The binder covered a patch of strands and loops on mannose-6-phosphate isomerase, a member of the cupin superfamily, where acidic and basic side chains lay among hydrophobic ones. It was a 119-residue nanobody, and a script chose its mutations, each variant being ranked against the incumbent, the best design up to that round. Every structure and binding outcome here was predicted, with no experimental measurement behind it.

Target sequence: MKRVEKPWGYELWWAVTDRYVGKVIHVNQGQSLSLQYHHVKHESMYVVAGQAEILINDELRRMGPGEAVEVPPLTKHRLTALTDLEVMEVSTPELDDVVRLEDNYGREGTSAP

Starting nanobody: ELQLVESGGGLVQAGGSLTVSCAASGFTFSKTAMGWSRQAPGKERELVAAISKDGTTNYADTVKGRFTISRDNAKNTLYLQMNSLKPEDTAMYYCAKSGSELYDDPPYWGQGTQVTVSG

Predicted structure:
Amino acid sequence: MKRVEKPWGYELWWAVTDRYVGKVIHVNQGQSLSLQYHHVKHESMYVVAGQAEILINDELRRMGPGEAVEVPPLTKHRLTALTDLEVMEVSTPELDDVVRLEDNYGREGTSAP
Amino acid sequence: ELQLVESGGGLVQAGGSLTVSCAASGFTFSKTAMGWSRQAPGKERELVAAISKDGTTNYADTVKGRFTISRDNAKNTLYLQMNSLKPEDTAMYYCAKSGSELYDDPPYWGQGTQVTVSG
């Protein structure tokens, strides 16, 4: 199991294989992940605890425990913690496949229109 | 030095075809997922197409069947073949490389190449 620190919280990578990845994602209340998409990575997120708001393309959706969402490739998304938030993520194995469009922590790409 | 340089844009008549390309350097192109996005004036950036390191492709619904993304790993070049062009395809087209979730290897995109489709 690998712990990965993030500016908004942390991830625990509990499964990393050449076929799939499983993560637990902890987001501190009030924090957001970047607005991002993946070229290839296909993922789903399941709320374990807390309340989340997720932007999927142009639609904003509130999610609580037991709720899930699918995020296909080429889908803009942003996860925001309304409370301290714990999310289970499962995905295809791509860990080098993120494009950040907006980021509260200065991690956007090096050139933007 | 990481660089993505798009080229091949221009003016084309509706129904015509055009290929844009992206020359990449400064990273291991053959191990990196790549994609194209576009932005028209006053519009949000739209995701167009993507290709994995092993050649698996994904397309936005607005371009499926008309556009083909491809890569030449020997030349470190990404391509977008655009057929049956429509005026609504008019935009600045940007090449992007994926970044890493682990090493904070940021994503990168180039300056873009303009495609203008006149009716």
């Amino acid at each position: 199991m690998k712990r990965v620190e993030k500016p908004w919280g942390y991830e625990l990578w509990w499964a990393v294989t050449d076929r799939y990845v499983g993560k637990v994602i902890h987001v501190n209340q009030g924090q957001s992940l970047s607005l991002q998409y993946h070229h290839v990575k296909h993922e789903s997120m399941y709320v374990v605890a807390g309340q989340a708001e997720i932007l999927i393309n142009d639609e904003l959706r509130r999610m609580g425990p037991g709720e899930a969402v699918e995020v296909p490739p080429l889908t803009k998304h942003r996860l925001t913690a309304l409370t301290d938030l714990e999310v289970m993520e499962v995905s295809t194995p791509e860990l080098d496949d993120v494009v950040r469009l907006e980021d509260n922590y200065g991690r956007e790409g090096t050139s933007a229109p | 030095e990481l660089q993505l340089v798009e080229s091949g844009g221009g003016l084309v008549q509706a129904g015509g075809s055009l290929t844009v390309s992206c020359a990449a350097s400064g990273f291991t192109f053959s191990k990196t997922a790549m994609g194209w996005s576009r932005q028209a004036p006053g519009k949000e950036r739209e995701l167009v197409a993507a290709i994995s390191k092993d050649g698996t492709t994904n397309y936005a619904d607005t371009v499926k069947g008309r556009f083909t993304i491809s890569r030449d790993n020997a030349k470190n070049t990404l391509y977008l073949q655009m057929n049956s062009l429509k005026p609504e395809d008019t935009a600045m087209y940007y090449c992007a490389k994926s970044g890493s979730e682990l090493y904070d290897d940021p994503p990168y995109w180039g300056q873009g190449t303009q495609v203008t489709v006149s009716g």

Residues were numbered sequentially along each chain, not by an antibody scheme. In the starting model, the binder's third complementarity-determining region (CDR3) ran along target residues Leu95 to Val99 and reached toward target Trp13, Lys23 and Lys41. CDR2 lay over two target loops bearing His39, Val40, Pro73 and Leu74. The binder's framework also took part: Glu44 paired with target Lys76, Leu47 rested on target Tyr37 and Leu74, and Trp109 lay against target Val99.

## Round 1

Mutating Ser98 to Tyr and Glu101 to Val, both in CDR3, was a large predicted loss for binding. Binder Ser98 had hydrogen-bonded to target His39 and Asp97, while binder Glu101 had formed salt bridges with target Lys23 and Lys41. The variant could not be placed reliably on the target. Disrupting both polar sites was a plausible cause, but their shares could not be separated.

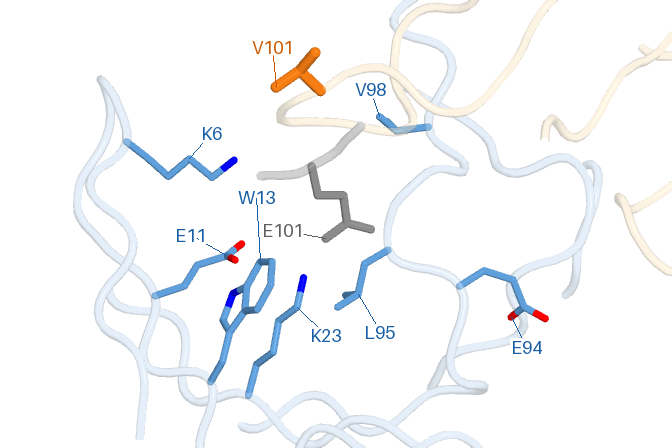
Glu101 to Val laid onto the earlier design's pose, with the old side chain gray, the new one orange, and target residues including Trp13, Lys23 and Leu95 blue. These views use one predicted model apiece and draw its polar contacts as dashes; the text follows the consensus of the predictions, so the two can differ.

## Round 2

The CDR1 mutant Gly35 to Asn was classed as strongly affinity-reducing in the prediction. The glycine had only grazed target His39, and with asparagine no dependable binding pose emerged. Glycine has no side chain, so the position may have lacked room for one, either at the interface or within the nanobody's own fold.

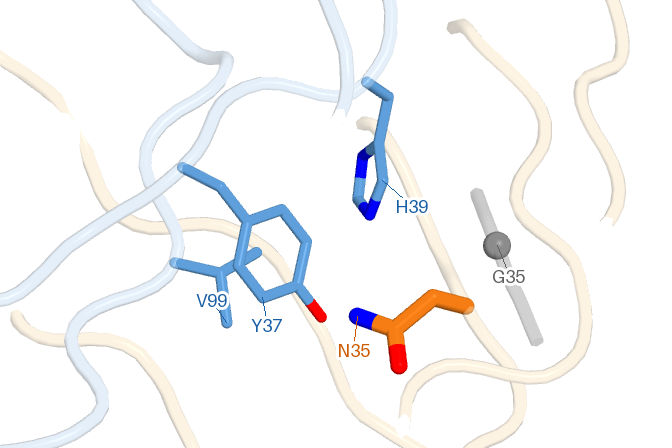
Gly35 to Asn, with target Tyr37, His39 and Val99.

## Round 3

The CDR2 variant Asn58 to Tyr was expected to bind more tightly than the incumbent, and it took over. Asparagine had hydrogen-bonded to the backbone of target His39 and touched target Pro73 and Leu74. Tyrosine gave up that bond and lay against target Val40 and Pro73. Elsewhere, binder Ala33 met target Val40, and binder Leu102 left target Lys2. An aromatic ring covering nonpolar side chains was apparently worth more here than the hydrogen bond.

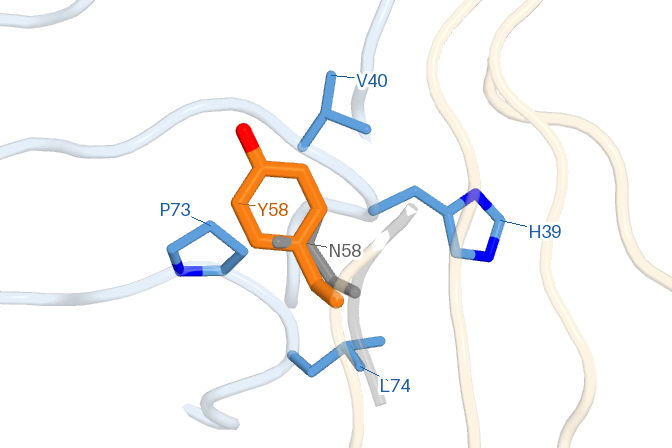
Asn58 to Tyr, with target His39, Val40, Pro73 and Leu74.

## Round 4

For Ser100 to Phe in CDR3, predicted binding was far weaker than the incumbent's. Serine had made only glancing contact with target Leu95, Asp96 and Val98, and the mutant's position on the target was uncertain. A bulky, nonpolar ring probably fitted poorly beside this charged loop.

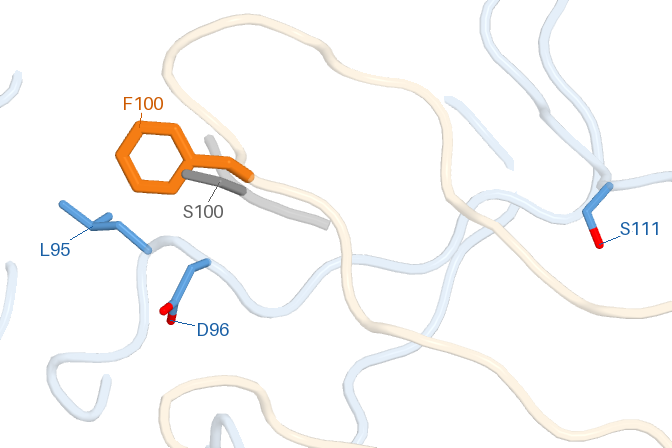
Ser100 to Phe, with target Leu95, Asp96 and Ser111.

## Round 5

Leu102 to Trp with Pro107 to Leu, both in CDR3, was a large loss for modelled binding. Binder Leu102 had leaned on target Trp13, and binder Pro107 on target Val99 and Gly109 to Ser111. No trustworthy complex was obtained. Tryptophan may have been too large, or removing proline may have loosened CDR3, but neither mutation was tested alone.

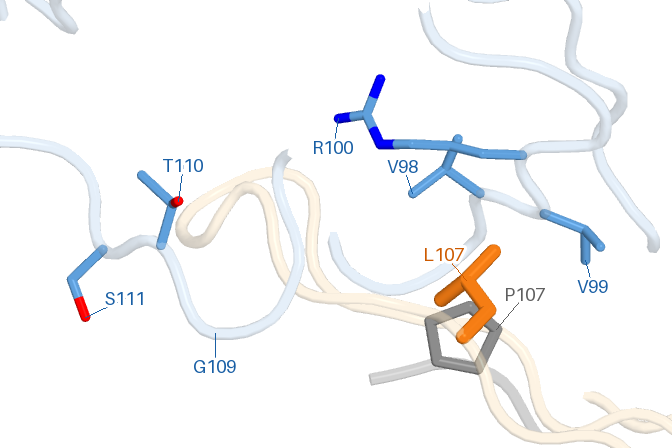
Pro107 to Leu, with target Val99, Gly109, Thr110 and Ser111.

## Round 6

The CDR3 double mutant, Ser98 to Asn and Ser100 to Lys, was predicted to be strongly affinity-reducing. It yielded no reliable pose in which to examine new contacts. The longer asparagine might have spoiled the hydrogen bonds from binder Ser98 to target His39 and Asp97. Lysine offered a charge opposite to that of nearby target Asp96, yet this did not rescue the pair.

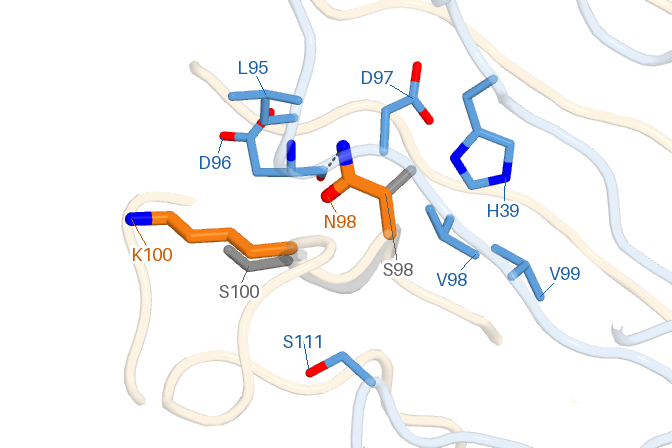
Ser98 to Asn and Ser100 to Lys, with target His39, Asp96 and Asp97.

## Round 7

The CDR3 variant Gly99 to Val was expected to bind more weakly than the incumbent. Valine kept glycine's backbone hydrogen bonds to target Asp97 and Val98 and added packing against the latter. Binder Asp104 also gained a salt bridge to target Arg107, and binder Pro107 reached target Glu108. These added contacts did not explain the decline.

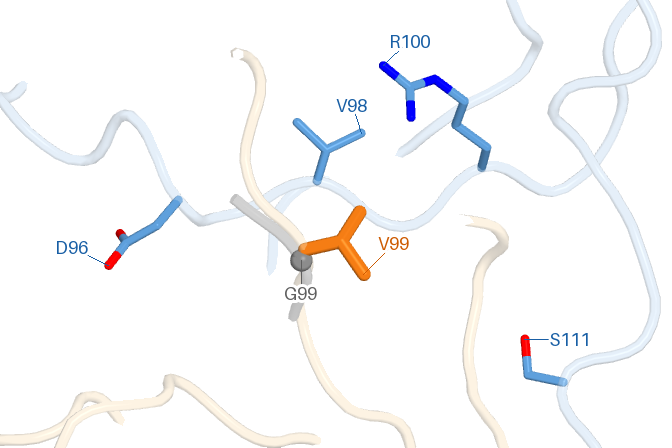
Gly99 to Val, with target Asp96, Val98 and Arg100.

## Round 8

For Glu101 to His in CDR3, computed binding was weaker than the incumbent's. Glutamate had bridged to target Lys23 and Lys41 and shared a backbone hydrogen bond with target Leu95. Histidine lost all of these and merely brushed target Val98 and Arg100. Any relief from the like charge of nearby target Glu11 seemed too small to compensate.

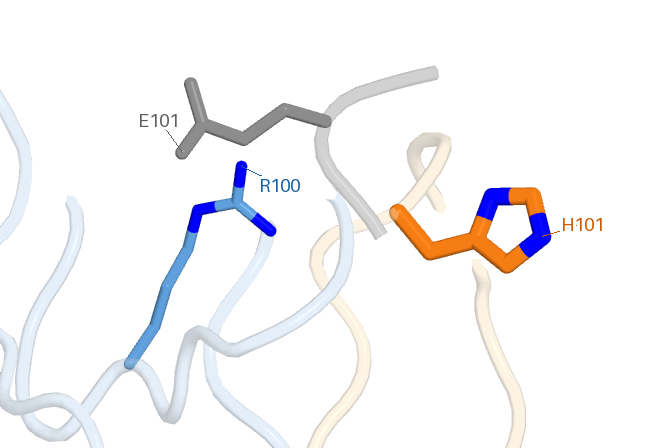
Glu101 to His, with the old binder laid onto the new pose and target Arg100 drawn.

## Round 9

Combining Tyr58 to Asn in CDR2 with Glu101 to Val and Pro107 to Gly in CDR3 was a large predicted loss for binding. Binder Asn58 resumed its original contacts, undoing the mutation from round 3. Binder Val101 settled against target Trp13, Leu95 and Val98 but could not pair with the lysines, and Gly107 retained little of proline's packing. New salt bridges from binder Asp104 to target Arg100 and Arg107 did not offset these changes, any of which could have contributed.

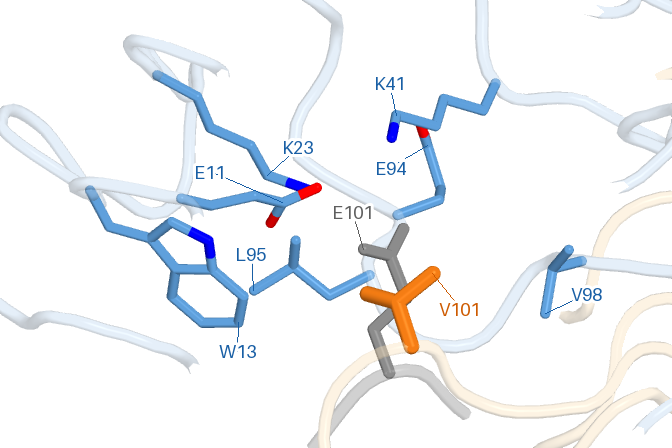
Glu101 to Val, with target Trp13, Lys23, Lys41, Leu95 and Val98.

## Round 10

The mutant carrying Ile51 to Val in CDR2 and Gly99 to Gln in CDR3 was predicted to be affinity-enhancing and became the incumbent. Binder position 51 stayed at the fringe of target Val40. Glutamine preserved the backbone bonds to target Asp97 and Val98 and rested against Val98, making it the likelier contributor, though it was not isolated. Valine had made the same contacts in round 7 and fared worse, so perhaps a side chain that did not branch next to the backbone fitted more comfortably.

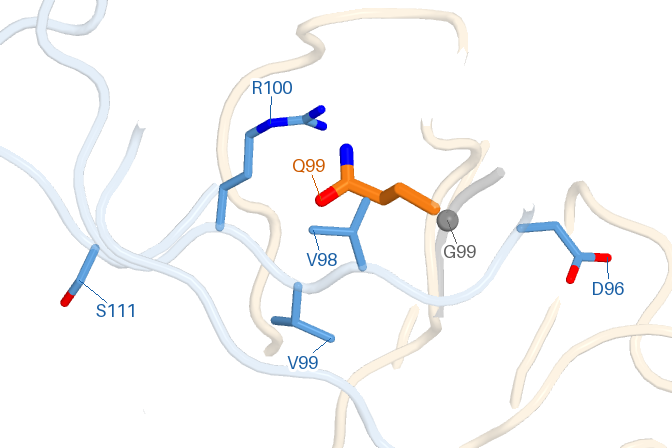
Gly99 to Gln, with target Asp96, Val98, Val99 and Arg100.

## Round 11

With Val51 to Ile in CDR2, plus Ser100 to Asp and Tyr103 to Asp in CDR3, the nanobody was expected to bind more tightly, and it replaced the incumbent. The restored isoleucine still hardly met the target. Binder Asp100 made closer contact with target Asp96 than serine had, despite their like charges. Binder Asp103 kept tyrosine's backbone hydrogen bond to target Arg100, and binder Glu101 gained one to the same arginine. Extra negative charge near that arginine may have helped, but no single mutation could be credited.

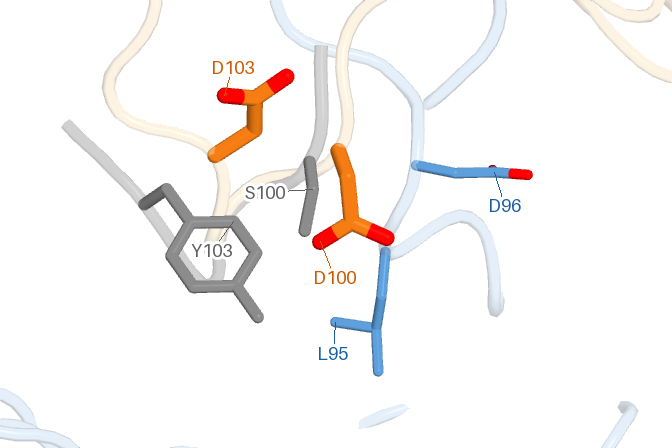
Ser100 to Asp and Tyr103 to Asp, with target Leu95 and Asp96.

## Round 12

For Ala50 to His in CDR2, with Lys97 to His and Pro107 to Gln in CDR3, predicted binding was far weaker than the incumbent's. Binder Ala50 had nestled against target His39 and Leu74, whereas Lys97 and, by this stage, Pro107 made only marginal contact. The variant had no well-defined placement. Crowding at position 50 was one possible cause, and a change in CDR3 shape another.

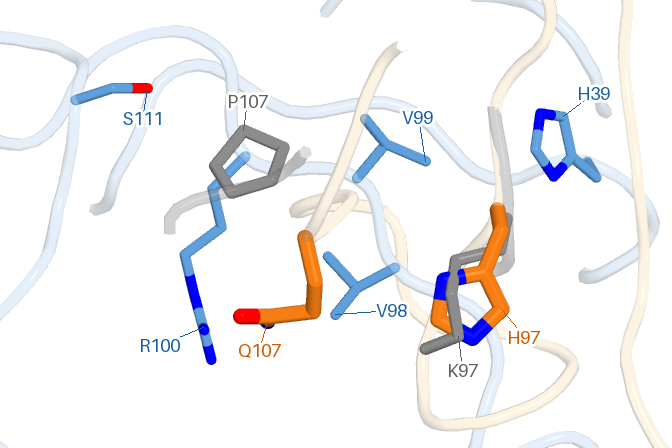
Pro107 to Gln and Lys97 to His laid onto the earlier design's pose, with target His39, Val98, Val99 and Arg100.

## Round 13

Glu101 to Thr with Asp104 to Glu, both in CDR3, was a loss for computed binding. Threonine kept the backbone hydrogen bonds and touched target Trp13 and Leu95, but the salt bridges to target Lys23 and Lys41 disappeared. Binder Glu104 still lay against target Arg107, without aspartate's salt bridge. Lost charge pairing at either site could have accounted for the result.

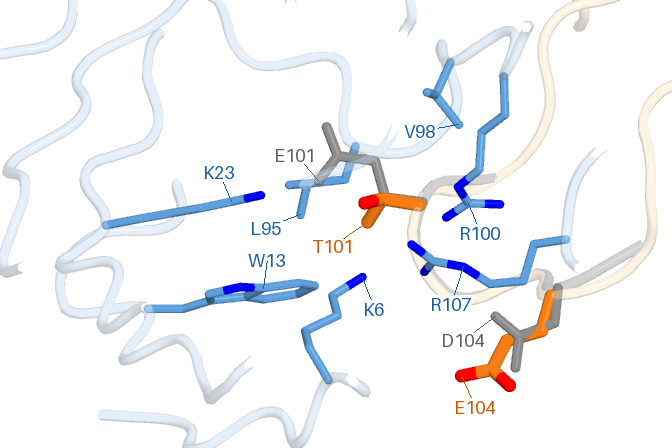
Glu101 to Thr and Asp104 to Glu, with target Trp13, Lys23, Leu95 and Arg107.

## Round 14

The mutant with Ile51 to Asp and Tyr59 to Ala in CDR2 and Asp100 to Glu in CDR3 was classed as strongly affinity-reducing in the prediction. Binder Glu100 brought its charge close to target Asp96, although binder Lys53 gained a salt bridge to that residue. Binder position 51 lost its faint contact with target Val40, and position 59 remained peripheral to target Leu74. Repulsion may have mattered, as may placing a charge at position 51, which usually faces a nanobody's core.

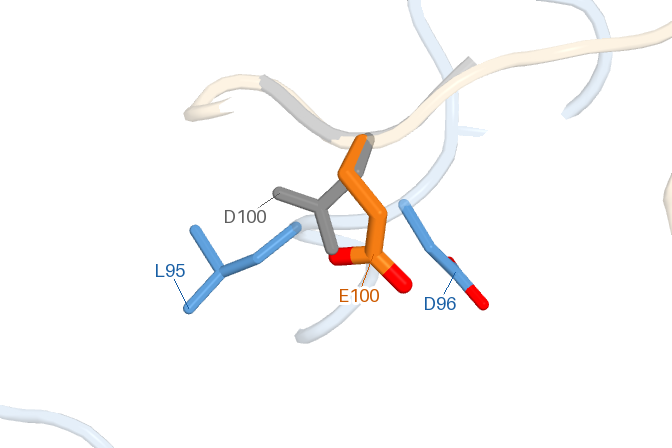
Asp100 to Glu, with target Leu95 and Asp96.

## Round 15

The variant with Lys31 to Arg in CDR1, plus Glu101 to Asp and Asp104 to Glu in CDR3, was expected to bind more weakly than the incumbent. Binder position 31 only skimmed target Asp96 in either form. The shorter Asp101 kept the salt bridge to target Lys23 but lost the one to Lys41, and binder Glu104 had no stable contact with the target. Every charge was conserved, which suggested that side-chain reach mattered too.

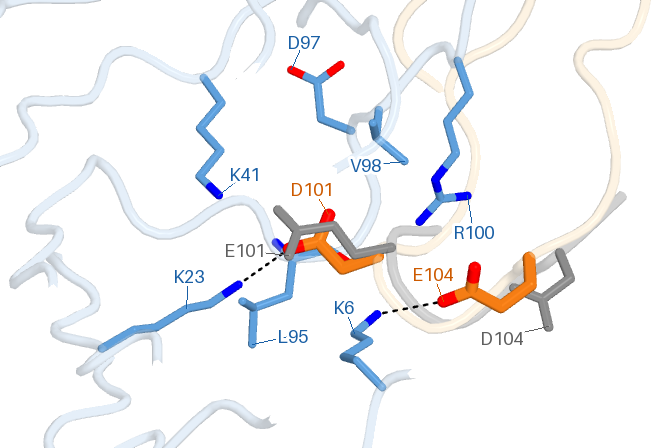
Glu101 to Asp and Asp104 to Glu, with target Lys23, Lys41, Leu95 and Arg100.

## Round 16

For Glu101 to Val alone in CDR3, modelled binding was far weaker than the incumbent's. Valine fitted against target Trp13, Leu95 and Val98 and kept the backbone bonds to target Leu95 and Arg100. It lost both lysine salt bridges and the backbone hydrogen bond to target Lys6. Hydrophobic contact apparently could not replace those polar interactions.

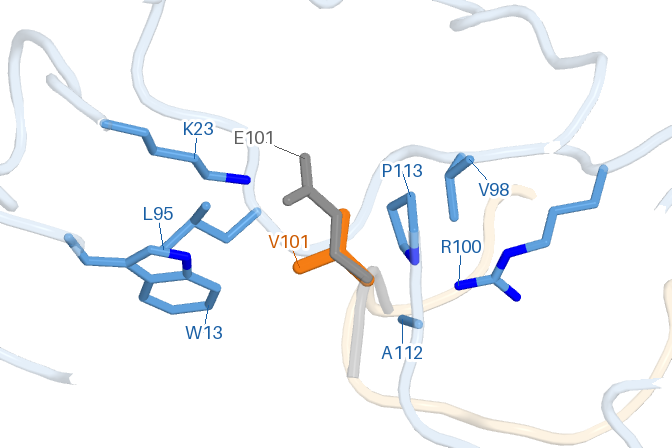
Glu101 to Val, with target Trp13, Lys23, Leu95, Val98 and Arg100.

## The final design and the target's preferences

The best design came from round 11. It ranked far above the start in predicted binding, had a confidently modelled interface, and carried Asn58 to Tyr, Gly99 to Gln, Ser100 to Asp and Tyr103 to Asp.

Final nanobody: ELQLVESGGGLVQAGGSLTVSCAASGFTFSKTAMGWSRQAPGKERELVAAISKDGTTYYADTVKGRFTISRDNAKNTLYLQMNSLKPEDTAMYYCAKSQDELDDDPPYWGQGTQVTVSG

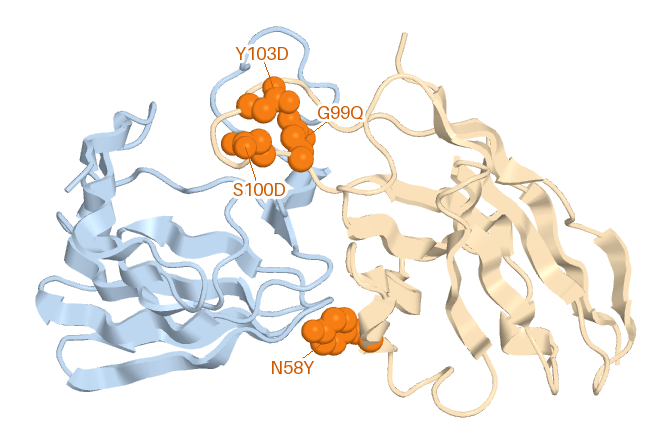
The whole final complex, with the target pale blue, the binder pale orange, and side chains that differ from the start as orange spheres.

The predictions favored a CDR3 that paired its backbone with target Leu95, Asp97 and Val98 and offered acids of suitable length to basic target residues. The clearest preference was for glutamate at binder position 101, reaching both target Lys23 and Lys41; every variant that replaced it ranked lower. Aspartate at binder position 104 paired with target Arg107 where glutamate did not. In CDR2, the predictions favored tyrosine at position 58, over target Val40 and Pro73. Binder Gln99, Asp100 and Asp103 were favored too, though only as parts of combined mutations.

The best models kept small residues at binder Gly35, Ala50 and Ser98 around target His39, and retained binder Leu102 and Pro107; of these, only Gly35 was tested alone. Beyond losing Glu101, the single changes that the predictions argued against were asparagine at binder position 35, valine at 99 and phenylalanine at 100, all of which added bulk where the binder already lay near the target.